# Supplementary Note: Mutational variants of a two-helix minibinder against a DUF3310 domain-containing protein

## Target surface and starting design

The binder covered a surface formed by three helical stretches of the target and the loops between them. This surface was mixed: apolar patches lay beside clusters of acidic side chains, with a histidine in one of the connecting loops. The target was a DUF3310 domain-containing protein from Pseudomonadales, and the chain used may be one domain of it. The binder was a minibinder of 69 residues that met the target with two helices. All structures and binding effects described here were computed; none was measured.

Target sequence: MVNHPPHYTGHPSGVECIEVAEHLPFCLGNAFEYLYLRDAKGNPLENIEKAIWYVNRHQETYPDKPALPEEAREALGMIVVHEPHPFGAAMLLIAGPQQCGSYDACMEMLKAEAERLRSGAAPRQAA

Starting binder sequence: MSKKKKEEFRKELVEIAQDLMESIVEYANELLKKTKDPKDKKKIYKGAFKILYNVVAAYALAVEIAKKK

The predicted pose of the binder on its target:
């Protein structure tokens, strides 16, 4: 039995997650994917919390991340422009060029969004 | 500049950065909806990404500085 595609809608950018995520270290790739697919399967709040967990895990090791090749940077740009705040910014911090040795800003934004959802606010969707 | 004034300035920068991050995405999406030429769409994506990246970088730096005091 195959999937039931009628419930799945592609990302508004038309860009597949793998075009960015495959170039990321393991934990950052997982975090990116959980954010990208946050409304496609499962529970948006749980998916955001999993992304936070993976970002924190990556930070605990403090590794650098490789720079994305040009095509992946273009894919990232197309994805994040269709993402409402804070998801575009979080994805940029996860996948974009390294700015500092810490992912605290990414986690702060995602934690604030998780608290917003816990208080009953509607999920923010890519458009 | 006193420590209190530095913290107030830092807070203002963080608020401005978050407002800009939200506005850049909203405006870029409005422009994309109005734009048919693929070459112009590519310019919008590239410009919005560059602006968003720099604002996000500034926000990340402000967070790091606040932690170090």

On the target, the first helical stretch contributed E70, R73, E74, G77, M78 and V81. The loop after it carried E83 and H85, the second helix A89, L92 and L93, the next loop G96, P97 and C100, and the last helix D104, A105, E108 and M109.

In the starting model, binder helix 1 lay near V81 and H85 through M21, E22 and N29. Helix 2 ran across the rest: Y45 met M78, V81 and H82; F49 met L76, G77 and L92; Y53 met P97 and Q99; V56 met A89 and L93. Near its end, Y59 and V63 reached A105, and K67 formed a salt bridge with D104. This design was the first incumbent.

## A28L and E64S

The first variant carried one mutation in each helix. In helix 1, A28 made only slight contact with target V81. In helix 2, E64 touched C100 and S102 and hydrogen-bonded to S102, but its negative charge sat close to that of D104.

The combination was predicted to be advantageous and became the incumbent. L28 now rested against V81, while S64 kept only C100. Elsewhere, K42 gained E74, K46 gained E70 and F49 gained R73, while contacts from M21, N29 and Y45 to the histidines were lost. Relief of the repulsion between E64 and D104 may have helped, but the two mutations were not separated.

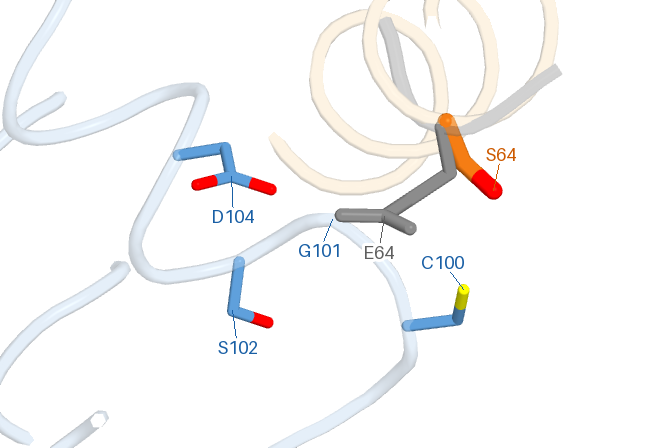
Close-up of E64S, with the old side chain in gray, the new one in orange and target residues C100, G101, S102 and D104 in blue. Each close-up shows one of several predicted models, with close polar atoms joined by dashes; the discussion ignores those that don't recur across predictions.

## R10I and K42R

R10, in helix 1, formed a salt bridge with target E108. K42, in helix 2, lay against E74. The variant replaced the first with an apolar residue and the second with another positively charged one.

The predicted effect was positive, and both mutations were carried forward. I10 retained only marginal contact with E108, and R42 stayed against E74. V63 and K67 both lost D104, including the K67 salt bridge. The contacts did not explain the gain, since charge pairing was lost and little visibly replaced it.

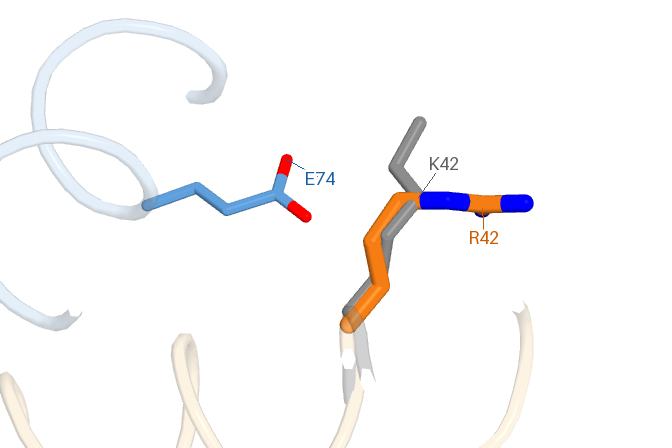
Close-up of K42R beside target residue E74.

## Q18L, V25K and Y59F

Two of these mutations were in helix 1, where Q18 touched H85 and V25 touched V81. The third was in helix 2, where Y59 lay against A105 and M109.

This variant was expected to be a stronger binder than the incumbent and replaced it. L18 kept H85 and added P86 and M109. K25 kept V81, and its side chain hydrogen-bonded to the backbone of E83. F59 had no lasting contact with the target, and L28 lost V81, but I10, V14 and M21 regained or gained contact with E108, M109 and H85 respectively. An apolar side chain at position 18 plausibly suited P86 and M109 better than glutamine did, although the share of each mutation remained unknown.

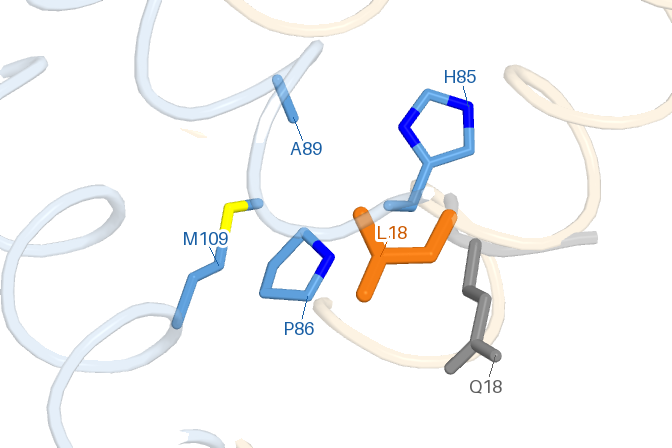
Close-up of Q18L with target residues H85, P86, A89 and M109.

## V14I, E22D and E26M

All three mutations fell in helix 1. V14 lay against target M109, E22 only grazed H85, and E26 had no lasting contact.

The variant was predicted to be strongly damaging, and the incumbent was kept. I14 touched both E108 and M109, and D22 contacted and hydrogen-bonded to H85, while M26 still met nothing. In exchange, I10 lost E108, M21 lost H85 and Y45 lost V81. These modest exchanges did not account for so large a drop, and no single mutation could be blamed.

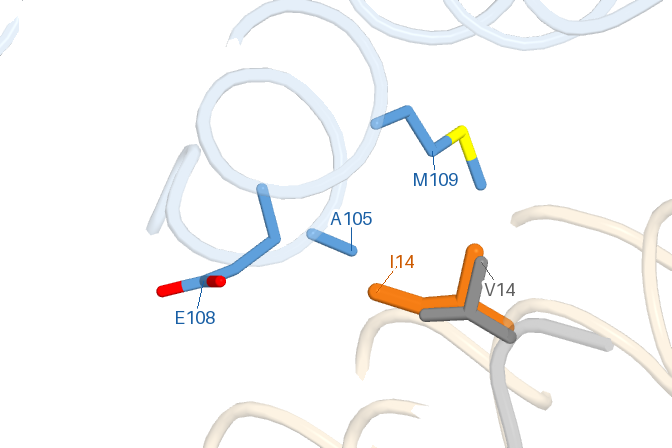
Close-up of V14I with target residues A105, E108 and M109.

## M21A and A57T

M21, in helix 1, lay against target H85 and A89. A57, in helix 2, made slight contact with L93 and C100.

A large negative effect was predicted, so neither mutation was kept. The model gave no reliable placement of this variant on the target, and new contacts could not be read. Alanine is much smaller than methionine and may have left H85 and A89 poorly covered, but A57T could also have contributed.

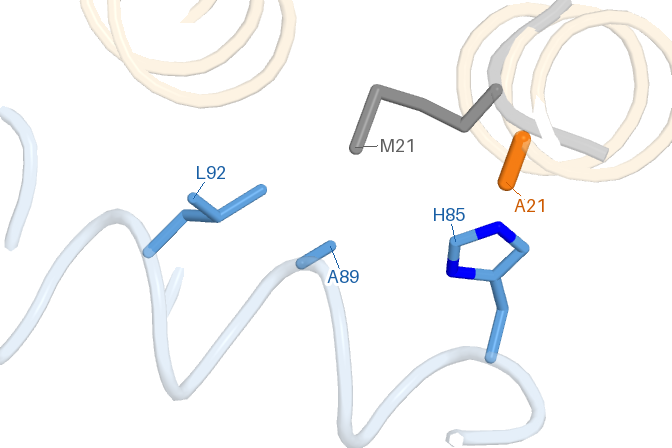
Close-up of M21A, laid onto the earlier design's pose, with target residues H85, A89 and L92.

## K11L, V14I and L28A

This variant changed helix 1 alone. K11 had no lasting contact with the target, V14 lay against M109, and L28 only brushed V81.

It was expected to be a far weaker binder, and the incumbent stood. I14 touched E108 and M109, whereas L11 and A28 had no lasting contacts. F49 gained G77 and F59 gained A105 and M109, but R42 lost E74. Most of the listed changes were gains, so the contacts did not explain the result.

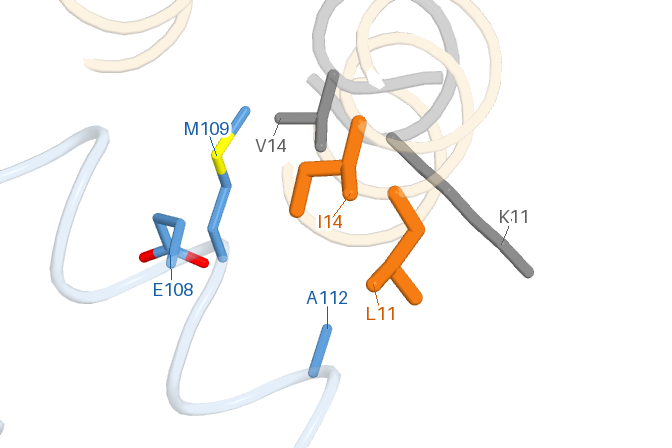
Close-up of V14I and K11L with target residues E108, M109 and A112.

## K5E and L61K

K5, in helix 1, did not touch the target. L61, in helix 2, made only marginal contact with C100. Both mutations changed the charge of the binder.

The pair was predicted to be tolerated, with binding essentially unchanged; it was not carried forward. E5 remained free of the target, and K61 made faint contact with Q99 and C100. Both positions probably lay too far out on the edge of the interface to matter much.

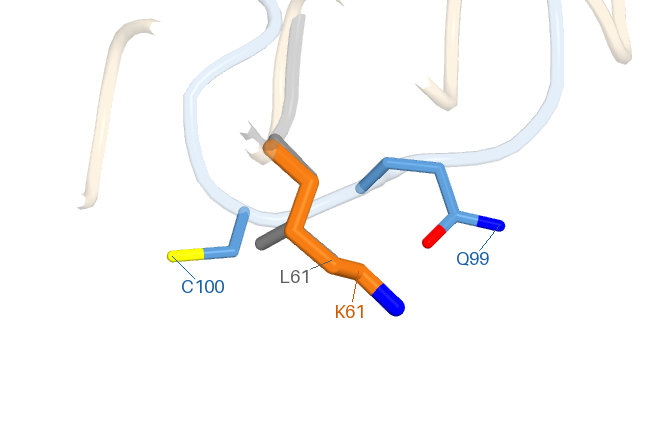
Close-up of L61K with target residues Q99 and C100.

## M21A and L61K

Here the helix 1 residue M21, in contact with target H85 and A89, was shortened to alanine. The helix 2 residue L61, at the margin near C100, became lysine.

The predicted effect was strongly negative, and the incumbent was retained. Neither A21 nor K61 held a lasting contact, although Y53 gained a hydrogen bond to Q99. Because L61K had been tolerated alongside K5E, the loss pointed mainly to M21A, whose small side chain no longer covered H85 and A89.

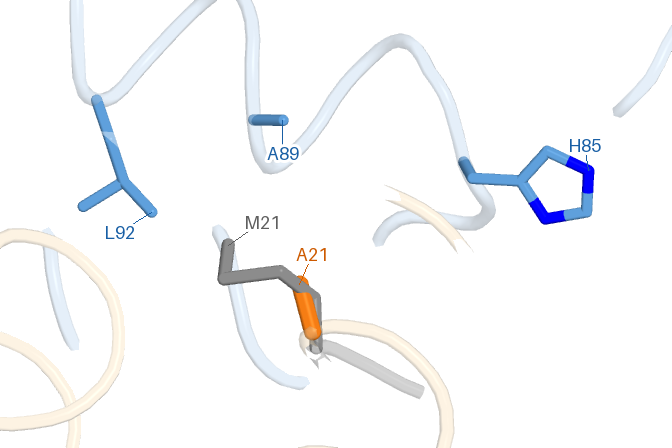
Close-up of M21A with target residues H85, A89 and L92.

## M21L and R42P

M21 again lay against target H85 and A89, and this time was exchanged for another apolar residue. In helix 2, R42 lay against the acidic E74 and was replaced by proline.

The variant was predicted to be severely damaging and was dropped. It had no dependable modelled pose. Proline fits poorly within most helices and carries no charge to offer E74, so R42P was a plausible cause; M21L could not be judged from this pairing.

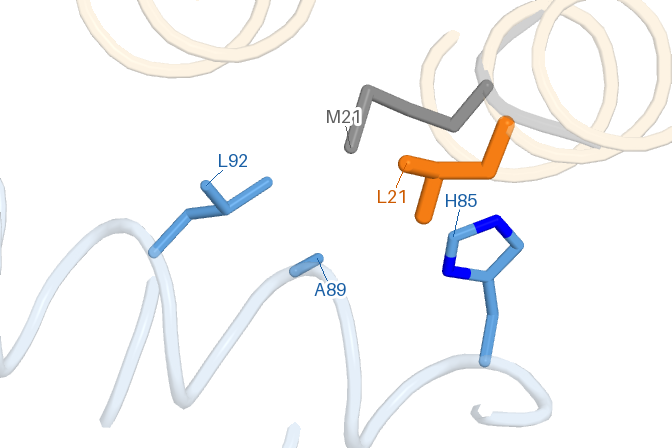
Close-up of M21L, laid onto the earlier design's pose, with target residues H85, A89 and L92.

## R42A, A57K and L61Y

All three mutations were in helix 2. R42 lay against target E74, A57 lightly touched L93 and C100, and L61 made marginal contact with C100.

Binding was predicted to be much weaker, and the incumbent remained in place. No trustworthy pose was obtained. R42A removed a positive charge facing E74, which may have contributed, but the larger side chains at positions 57 and 61 were not tested apart from it.

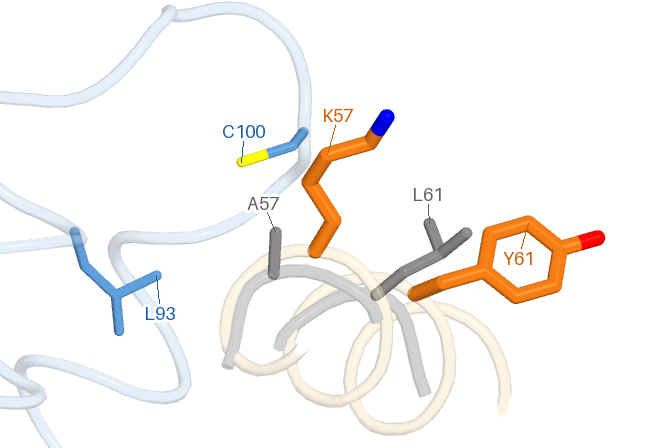
Close-up of L61Y and A57K, laid onto the earlier design's pose, with target residues L93 and C100.

## E22K, K46I and K67Y

E22, in helix 1, only grazed target H85. In helix 2, K46 touched E70 and E74 and formed a salt bridge with E70, while K67 touched D104 and formed a salt bridge with E108.

This combination was predicted to be highly damaging and was not adopted. The interface could not be modelled with confidence. The likeliest reason was that K46I and K67Y removed two positive charges facing acidic target residues, though E22K was also present.

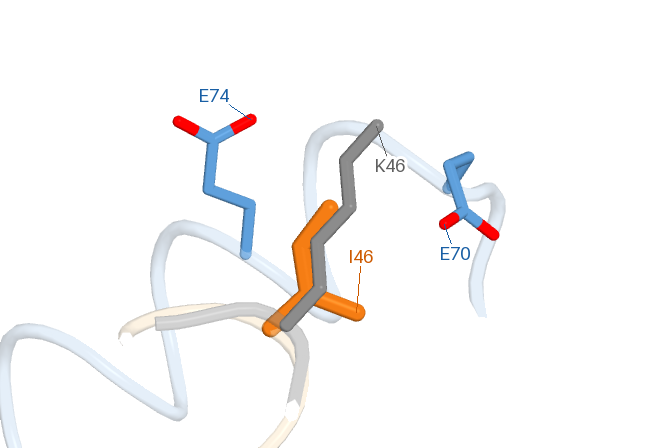
Close-up of K46I, laid onto the earlier design's pose, with target residues E70 and E74.

## E22D and Y53N

E22 sat at the edge of target H85. Y53, in helix 2, lay against L92, G96 and P97, and its side chain hydrogen-bonded to the backbone of P97.

The variant was expected to be a far weaker binder, leaving the incumbent unchanged. D22 contacted and hydrogen-bonded to H85, but N53 kept only P97. The loss of a large aromatic side chain from this apolar patch was a reasonable explanation, with the caveat that E22D was not isolated.

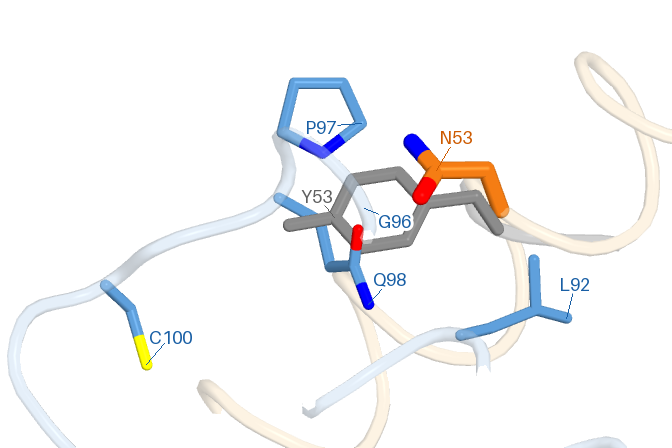
Close-up of Y53N with target residues L92, G96, P97, Q98 and C100.

## M21A and E22D

These mutations were neighbors in helix 1. M21 covered target H85 and A89, while E22 made slight contact with H85.

A strongly negative effect was predicted, and neither mutation was accepted. No reliable pose emerged. The result agreed with the other M21A variants, in which a small residue replaced methionine against H85 and A89, but E22D may have added to it.

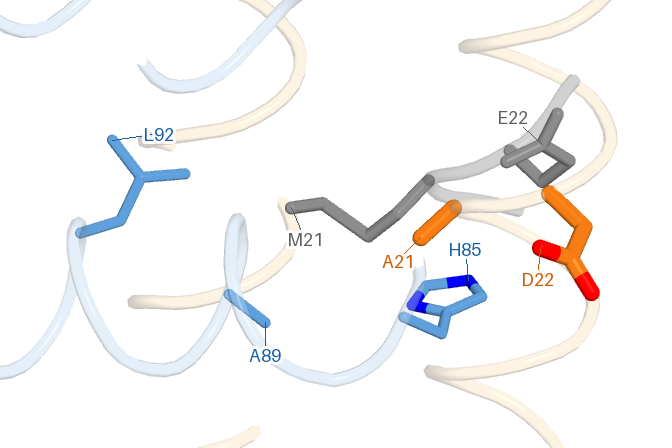
Close-up of M21A and E22D with target residues H85, A89 and L92.

## R42L and Y45F

Both mutations were in helix 2. R42 faced target E74, and Y45 lay against M78 and V81. The first removed a charge; the second removed only a hydroxyl group.

The pair was predicted to be very damaging, so the incumbent was kept. The modelled placement was too uncertain to give contacts. Leucine could not pair with the charge of E74, which may explain part of the loss; the role of Y45F remained open.

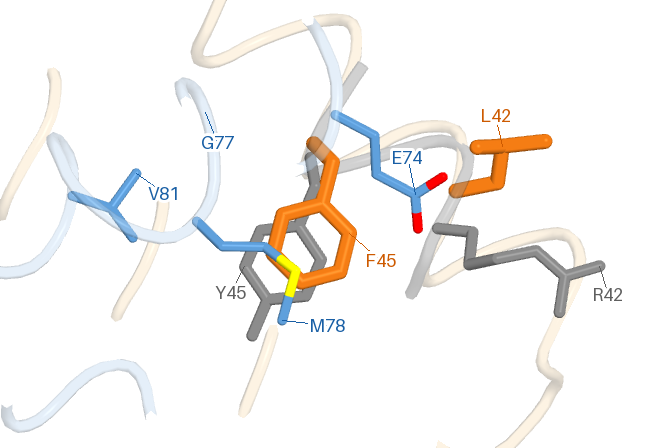
Close-up of Y45F and R42L, laid onto the earlier design's pose, with target residues E74, G77, M78 and V81.

## E22S and V56M

E22 made slight contact with target H85 from helix 1. V56, in helix 2, lay against A89 and L93.

The variant was expected to be a weaker binder, by a plain rather than a large margin, and was not carried forward. The backbone of S22 hydrogen-bonded to H85. M56 kept A89 and L93 and added M109, and F49 gained P97. Since contacts were gained, they did not explain the decline.

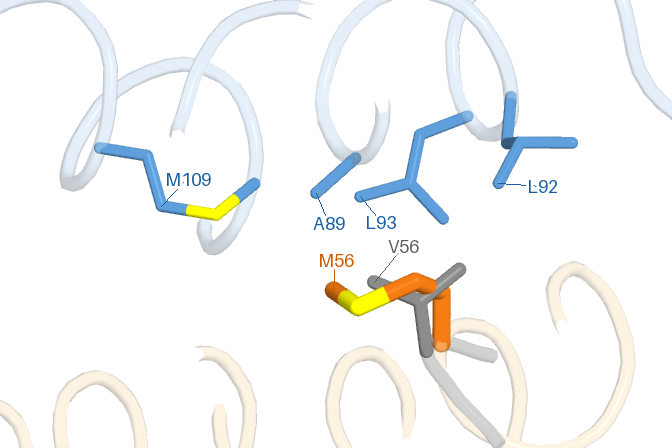
Close-up of V56M with target residues A89, L92, L93 and M109.

## L18S, L32I and A48V

In helix 1, L18 lay against target H85, P86 and M109, and L32 made slight contact with V81. In helix 2, A48 lightly touched G77 and V81.

The predicted effect was strongly negative, and the incumbent was retained. S18 kept only H85. I32 met V81 more fully, V48 did the same with G77 and V81, and E22 hydrogen-bonded to the backbone of H85, but M21 lost H85, Y45 lost V81 and V63 lost D104. Serine, small and polar, probably served P86 and M109 poorly, though the other two mutations were not excluded.

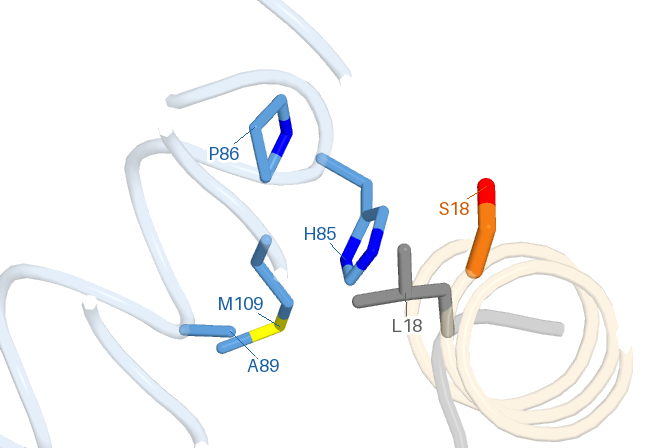
Close-up of L18S with target residues H85, P86, A89 and M109.

## Final design

The overall best design was the incumbent formed by A28L, E64S, R10I, K42R, Q18L, V25K and Y59F. It was predicted to be a far stronger binder than the starting design, and its modelled interface was confident.

Final binder sequence: MSKKKKEEFIKELVEIALDLMESIKEYLNELLKKTKDPKDKRKIYKGAFKILYNVVAAFALAVSIAKKK

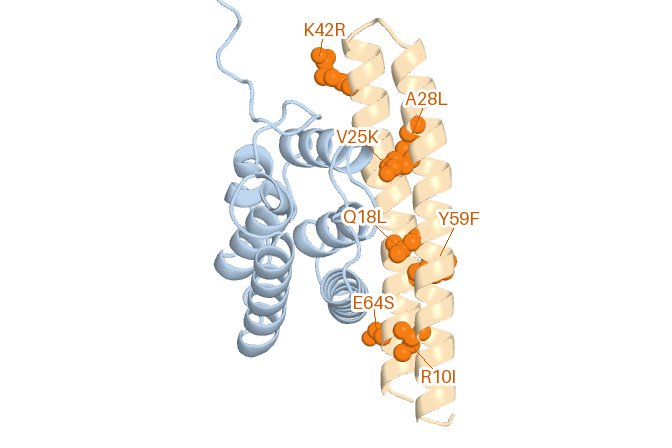
The whole final complex, with the target in pale blue, the binder in pale orange and the side chains that differ from the start as orange spheres.

## What this target wanted from a binder

The predictions favored an apolar seam in helix 1. Leucine at position 18 suited target H85, P86 and M109: its arrival accompanied a gain, and its replacement by serine a large loss. Methionine at 21 covered H85 and A89, and every variant with alanine there was predicted to fail. Valine at 14 met M109; both variants with isoleucine fared badly, but always with other mutations.

In helix 2, the predictions favored positive charge opposite the acidic residues: arginine at 42 near E74, lysine at 46 near E70 and lysine at 67 near D104 and E108. Uncharged replacements occurred only in failing combinations. The salt bridge from R10 to E108, by contrast, was given up in a variant that improved, so charge pairing was not essential everywhere.

The aromatic Y53 appeared to matter against L92, G96 and P97. Y45 and V56 also belonged to the central interface, but the evidence on their replacements was confounded. An acidic residue at 64, close to D104, was best avoided, with the doubt that E64S was tested only alongside A28L. Substitutions at E22 appeared only in losing variants and earned no support, even where they added a bond to H85. Positions 5 and 61 tolerated a change of charge, which made them safer places to vary than the seam or the basic residues.